The target is an antibiotic biosynthesis monooxygenase family protein from Streptosporangiales.

Target sequence: MIAVTRFTVPAEEAESFTGQARSVLTALETMPGHDGGRLARAMDDQDLWLMITEWEGAGFYRRALSNFEVRMAILPLMTYMINEPGAYEPV

Starting nanobody, numbered sequentially rather than by an antibody scheme: EVQLVESGGGLVQTGDSLRLSCAASGSTGIFWYMAWFRQAPGKQRELVARVGPLGNTEYADFAKVRFTISRDTAKQTVYLQMSSLRPEDTAVYYCAVDLNLKDYWGQGTQVTVSS

Predicted starting complex, target first:
């Protein structure tokens, strides 16, 4: 299972956002079923960011999002989120 | 004192579409999960759809094809786009949200689908 979340982040907030996003990846890394995570910025749109994580299954991802430390790490990022589907099944 | 205001319900015909909206008032935080439930007369309340903090969605089997949940986190609003409505979709639809580890529920909006 692949989780993808995109964010719109003003340039002046990029440094703070990057630190917060890496804290999310660190927290998710400790969760059962975690198989990888990356943070990236679009090459042709400096305000557009991508967080991608991989999971053994959707259930592992859902349970990871219920963890209190994960929740506290994610909350500051939610104001930047692009409203779109974020869960994918590998084919 | 979080208050959830549902709108968009009503009486429609089979095959019609409806868009339900639920907006918060009195909230000072960001909702974690946002969801729609429904309850038909004489039946148990059941999940229709849920959207998580990072855009992860979950649908009941009856909703997967015909309904779409979405959220606007900045506006703290959740939507349910219902298409191809059937008489069996007749129910009271409830908005539910998780804020600060507590669940809040709206009062519900009636959806009635006539033949």
């Amino acid at each position: 299972m692949i989780a993808v979340t995109r964010f719109t982040v003003p340039a002046e907030e990029a440094e703070s956002f990057t630190g917060q996003a890496r804290s999310v990846l660190t927290a998710l890394e400790t969760m059962p079923g975690h198989d990888g995570g990356r943070l990236a910025r679009a090459m042709d749109d400096q305000d557009l960011w991508l967080m991608i994580t991989e999971w053994e299954g959707a259930g592992f991802y859902r349970r990871a999002l219920s963890n209190f430390e994960v929740r506290m790490a994610i909350l500051p990022l939610m104001t930047y989120m692009i409203n779109e589907p974020g869960a994918y099944e590998p084919v | 004192e979080v208050q959830l205001v549902e709108s968009g319900g009503g009486l429609v015909q089979t095959g019609d579409s409806l868009r339900l909206s639920c907006a918060a008032s009195g909230s000072t935080g960001i909702f974690w999960y946002m969801a729609w439930f429904r309850q038909a007369p004489g039946k148990q309340r059941e999940l229709v759809a849920r959207v998580g903090p990072l855009g992860n969605t979950e649908y009941a089997d009856f909703a997967k094809v015909r309904f779409t949940i979405s959220r606007d986190t900045a506006k703290q609003t959740v939507y349910l786009q219902m298409s191809s409505l059937r008489p069996e979709d007749t129910a009271v639809y409830y908005c539910a949200v998780d804020l600060n580890l507590k669940d809040y529920w709206g009062q519900g909006t009636q959806v009635t689908v006539s033949s």

All structures and outcomes here are computed predictions, and none was measured experimentally.

## Trial 1: G55→Q

G55, in the nanobody's CDR2, made a backbone-to-backbone hydrogen bond with target G86. With glutamine there, the design was predicted to bind more tightly and became the current lead. Q55 kept that bond and added contact with target E84, which may explain the gain. Elsewhere, binder D72 reached target N83, while binder L54 lost its backbone hydrogen bond to target T5.

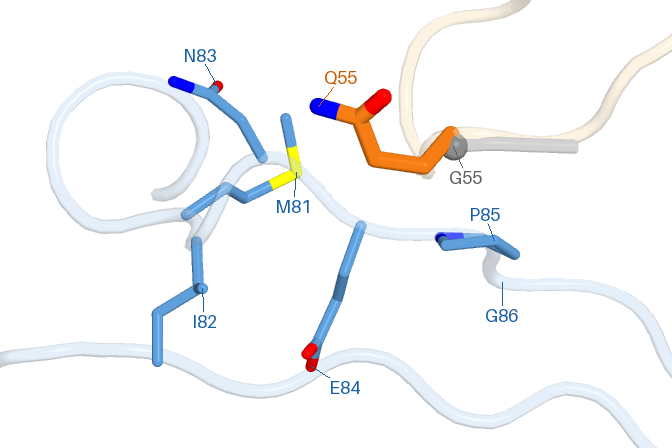
G55→Q beside target E84 and G86, with the old residue gray, the new one orange and target residues blue. Throughout, dashed lines are the polar contacts of just the one model drawn; only those that persist from model to model count as bonds in the text.

## Trial 2: T28→S/N56→F

T28 in CDR1 had no stable target contact, and N56 in CDR2 rested against target Y61. The pair outperformed the current lead in silico, and both changes were carried forward.

S28 remained out of contact, but F56 nestled among target M1, A58, Y61, R62, L65 and A87. Binder L54 regained its bond to target T5, Q55 bonded to the backbone of target I82, and the D72 contact disappeared. An aromatic ring filling a largely nonpolar pocket is a plausible reason, although neither change was tested alone.

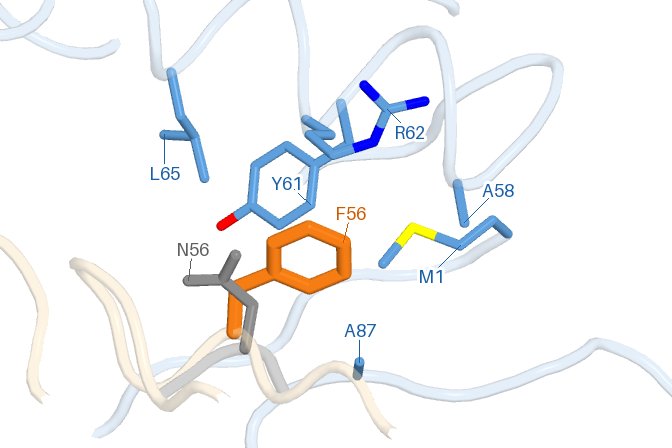
N56→F among target M1, A58, Y61, R62, L65 and A87.

## Trial 3: L54→P/L99→T

L54 in CDR2 lay against target T5, F7 and I74, while L99 in CDR3 only grazed target R71. This variant was predicted to bind much more weakly, and no reliable complex emerged. Proline restricts the backbone and lacks an amide hydrogen, so it may have disturbed the bond to T5, but its effect cannot be separated from that of L99→T.

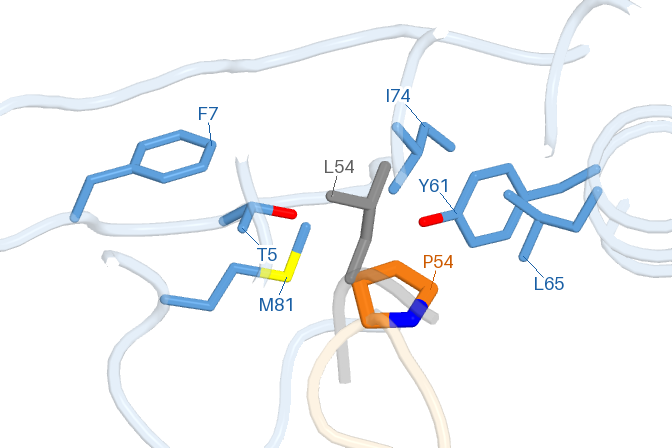
L54→P near target T5, F7 and I74.

## Trial 4: F56→V

F56 occupied the pocket around target Y61. Valine was expected to reduce affinity sharply. It still touched target Y61, R62 and L65 but no longer reached M1, A58 or A87, and neighboring binder residues L54 and Q55 lost their hydrogen bonds to the target. The larger ring probably both filled the pocket and steadied CDR2.

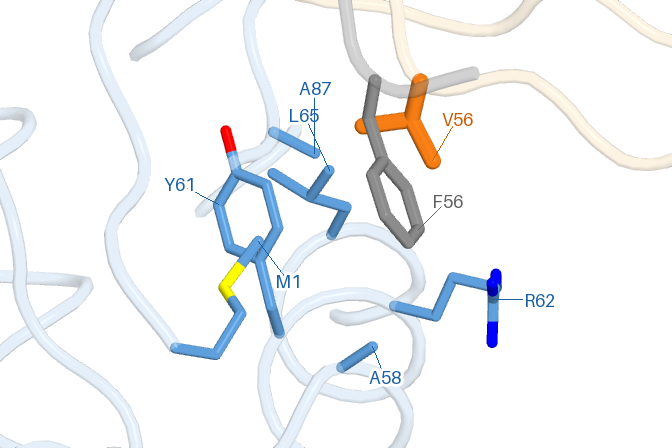
F56→V with target Y61, R62, L65 and their neighbors.

## Trial 5: W32→F/L101→G

W32 in CDR1 covered target R71, I74, L75 and M78, and L101 in CDR3 leaned on target F68 and R71. Together the changes underperformed the current lead by a wide margin in silico. F32 kept the same partners, G101 only brushed R71, and binder P53 gained contact with target I74. Shrinking both side chains likely buried less nonpolar surface.

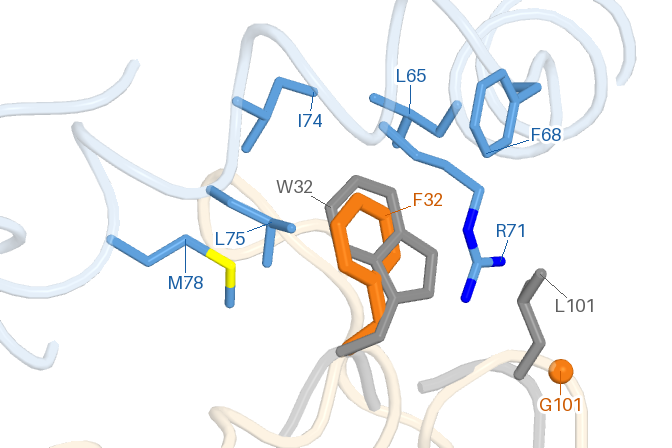
W32→F/L101→G facing target F68, R71, I74, L75 and M78.

## Trial 6: F31→Y/L101→G

F31 in CDR1 made only glancing contact with target M78, while L101 sat against target F68 and R71. The prediction was weaker binding. Y31 stayed as peripheral as F31 had been, whereas G101 lost F68 and scarcely reached R71. The missing leucine side chain is the likelier cause, though it was not isolated.

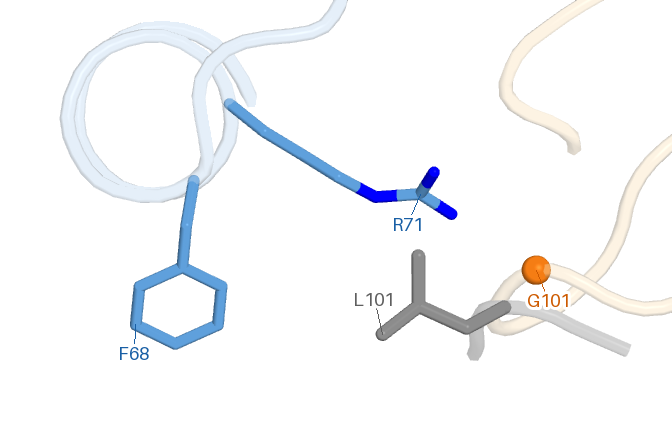
L101→G beside target F68 and R71.

## Trial 7: E58→Y

E58 in CDR2 lay alongside target R62 and formed a salt bridge with it. A large drop in affinity was predicted for the tyrosine variant. Y58 found no lasting partner, and a renewed contact between binder Q55 and target E84 did not compensate. Because this was a single change, it suggests that the negative charge opposite R62 mattered.

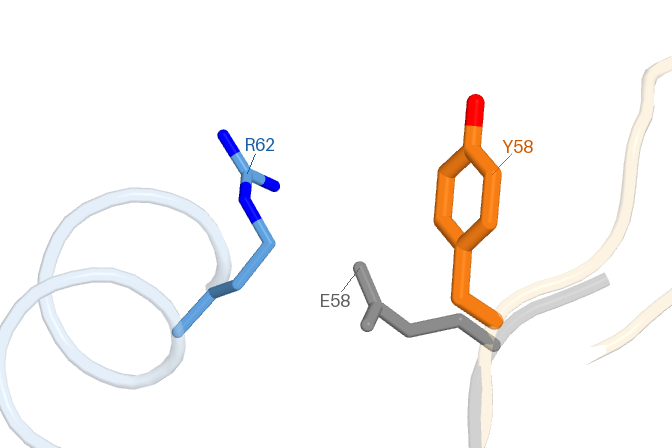
E58→Y opposite target R62.

## Trial 8: L54→S

The side chain of L54 met target T5, F7 and I74, and its backbone bonded to T5. With serine, the nanobody was predicted to bind far more weakly. It could not be placed on the target with confidence, so there were no new contacts to interpret. A small polar group presumably suited this mostly hydrophobic site poorly.

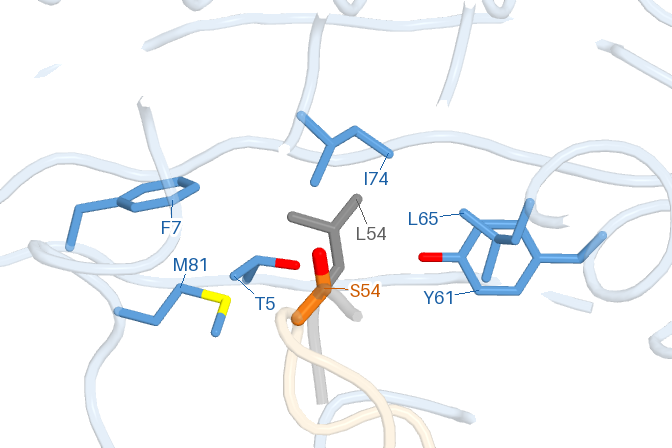
L54→S laid onto the earlier design's pose, near target T5, F7 and I74.

## Trial 9: I30→T/L54→V

I30 in CDR1 touched target M78 and T79, and L54 sat by target T5, F7 and I74. In silico, the pair heavily underperformed the current lead and gave no trustworthy binding geometry. Threonine adds polarity, and valine is shorter than leucine and branches closer to the backbone. Either could have spoiled the fit.

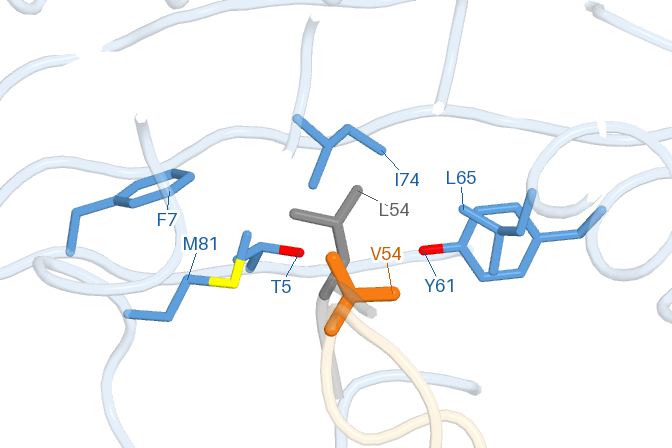
L54→V with target T5, F7 and I74.

## Trial 10: W32→I

W32 spread its ring over target R71, I74, L75 and M78. Isoleucine was expected to reduce affinity substantially, and it retained only R71 and L75. Nearby, binder P53 shifted from target M78 to I74, L54 lost target T5, and Q55 picked up target M81. The broad indole seems to have covered the helix while also helping to position CDR2.

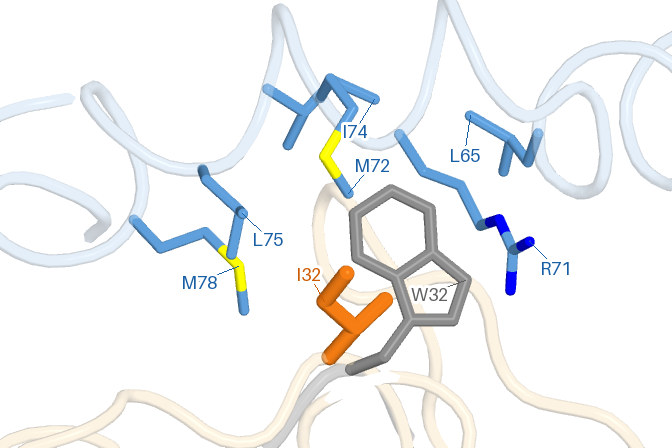
W32→I against target R71, I74, L75 and M78.

## Trial 11: E58→W/L101→Y

E58 paired with target R62, and L101 contacted target F68 and R71. With aromatics at both positions, much weaker binding was predicted. Y101 kept the leucine's partners, but W58 made no consistent contact. Binder L54 and Q55 lost their hydrogen bonds to target T5 and I82, despite some new packing elsewhere. Loss of the salt bridge would fit trial 7, although Y101 may have contributed.

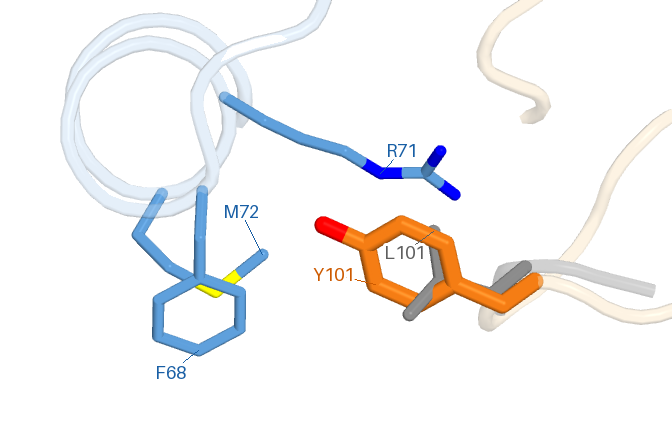
L101→Y near target F68, R71 and M72.

## Trial 12: L54→G/L101→G

L54 engaged target T5, F7 and I74, and L101 engaged target F68 and R71. The double glycine variant underperformed in silico. Both glycines only skimmed the target and binder Q55 lost its hydrogen bonds, though W32 gained one to the backbone of target L65.

Lost hydrophobic packing is a reasonable explanation. However, the penalty was milder than for L54→S alone, so side-chain size cannot be the whole story, and the contacts do not settle why.

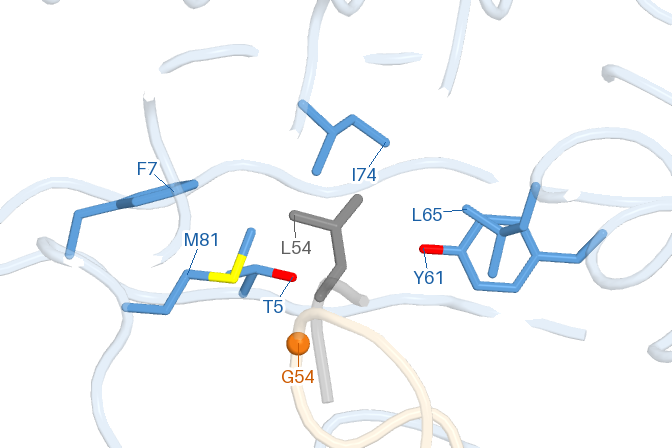
L54→G beside target T5, F7, I74 and M81.

## Trial 13: F56→L/L99→Q

F56 filled the pocket around target Y61, while L99 was at the fringe of target R71. These changes were expected to reduce affinity greatly. Like valine earlier, L56 reached only target Y61, R62 and L65. Q99 had no stable partner, and binder L101 lost target F68. This again hints that hydrophobicity alone was insufficient at position 56, though L99→Q may share the blame.

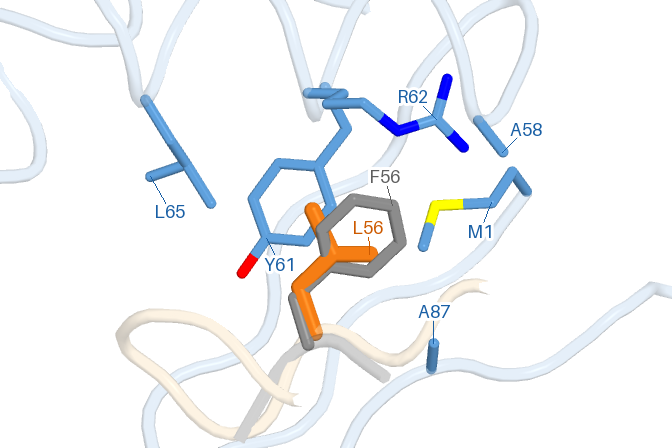
F56→L among target M1, A58, Y61, R62, L65 and A87.

## Trial 14: L54→Q

L54 offered a nonpolar side chain to target T5, F7 and I74. The glutamine variant was predicted to bind much more weakly. Q54 hydrogen-bonded to target T5 and Y61 and touched M81, but it gave up F7 and I74, and binder Q55 lost its bonds to target I82 and G86. The new polar contacts apparently did not repay those losses.

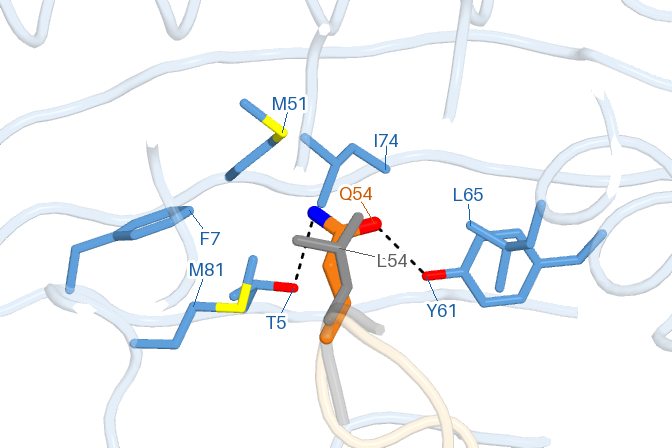
L54→Q with target T5, F7, Y61, I74 and M81.

## Trial 15: W32→I/P53→L

W32 lay along the target helix from R71 to M78, and P53 in CDR2 touched target L65 and M78. The combination underperformed markedly in silico. I32 held only R71, while L53 contacted R71, I74 and M78. Binder Q55 lost its hydrogen bonds, and the salt bridge from binder D98 to target R71 broke. W32→I had been costly alone, and a larger residue at 53 evidently did not rescue it.

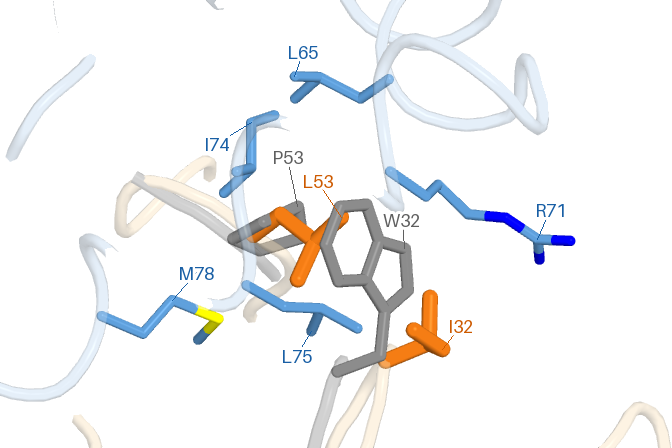
W32→I/P53→L facing target L65, R71, I74, L75 and M78.

## Trial 16: L54→F/L101→Q

L54 rested on target T5, F7 and I74, and L101 on target F68 and R71. Predicted affinity fell steeply. F54 kept those packing partners and added target V24, M51 and M81, yet the backbone bond to T5 was gone, as was the bond from binder Q55 to target I82. Q101 made only faint contact. The ring may have displaced CDR2, or the loss of L101 may have outweighed the extra packing.

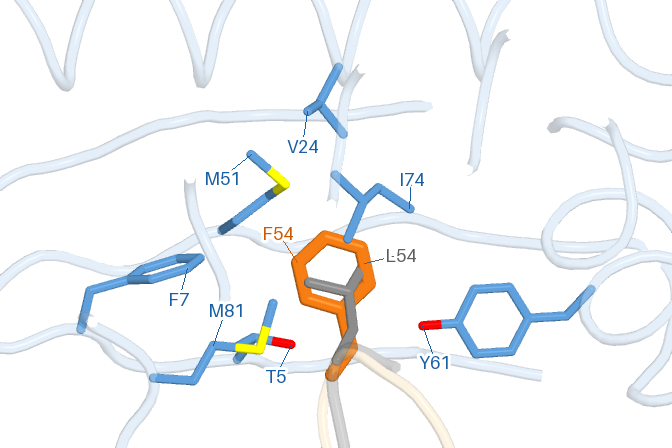
L54→F among target T5, F7, V24, M51, I74 and M81.

## Trial 17: I30→S/W32→Q

I30 met target M78 and T79, next to where W32 covered R71, I74, L75 and M78. The polar pair was predicted to bind far more weakly. S30 kept only M78, and Q32 hydrogen-bonded to R71 and touched L75 but lost I74 and M78. Binder P53 also left target M78. This helix face probably needed nonpolar coverage more than extra hydrogen bonds.

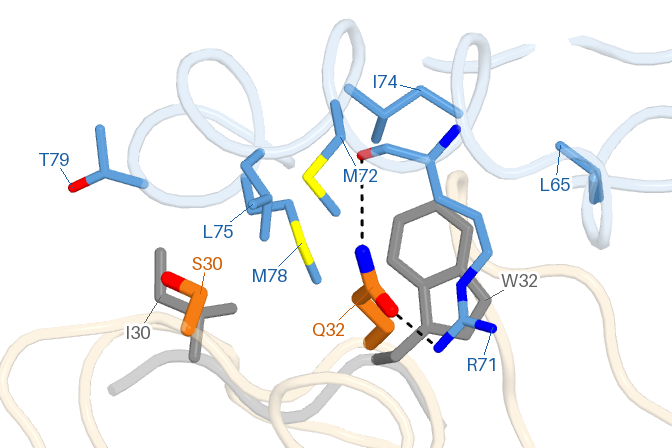
I30→S/W32→Q along target R71, I74, L75, M78 and T79.

## Trial 18: F31→Y/Q55→R

F31 lightly brushed target M78, and Q55 bonded to the backbones of target I82 and G86. The variant strongly underperformed the current lead in silico, with no dependable placement on the target. Arginine may have fitted poorly against that target loop, but there were no contacts to confirm this, and F31→Y was never tested alone.

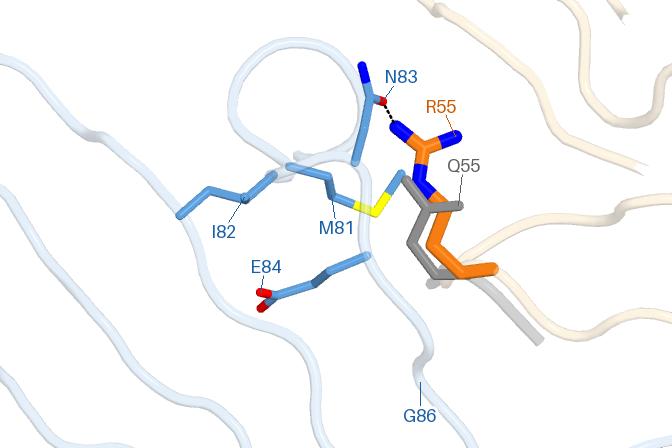
Q55→R beside target I82, E84 and G86.

## The final design and what the target favors

The best design was the one from trial 2, carrying T28→S/G55→Q/N56→F. It was predicted to bind much more tightly than the starting nanobody, with moderate confidence in the modelled interface.

Final sequence: EVQLVESGGGLVQTGDSLRLSCAASGSSGIFWYMAWFRQAPGKQRELVARVGPLQFTEYADFAKVRFTISRDTAKQTVYLQMSSLRPEDTAVYYCAVDLNLKDYWGQGTQVTVSS

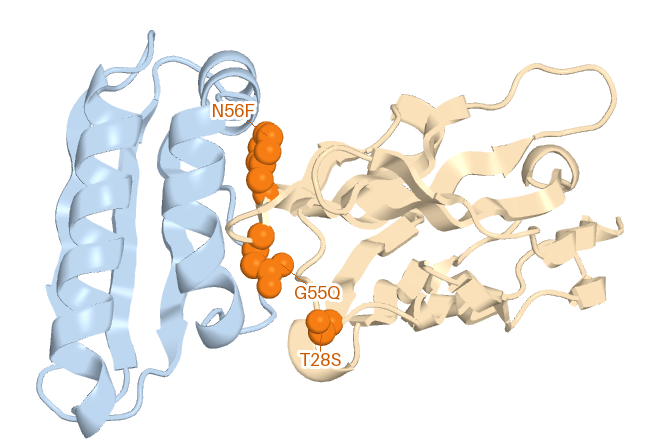
The final complex, with the target pale blue, the nanobody pale orange and side chains that differ from the start as orange spheres.

The predictions favored an interface centered on the binder's CDR2. That meant phenylalanine at 56 in the pocket around target Y61, leucine at 54 against target T5, F7 and I74, glutamine at 55 bonding to the target backbone, and glutamate at 58 opposite target R62. Binder I30, W32 and P53 supplied nonpolar cover for the target's helical surface, with tryptophan preferred at 32. In CDR3, D98 paired with target R71, and leucine at 101 lay against target F68 and R71.

The predictions argued against smaller side chains at 32 or 56, removing the charge at 58, or any of the tested replacements for L54. Keeping L101 also looked prudent, although it was only ever changed alongside another residue. New contacts generally did not pay when they cost existing hydrophobic packing or the hydrogen bonds made by CDR2.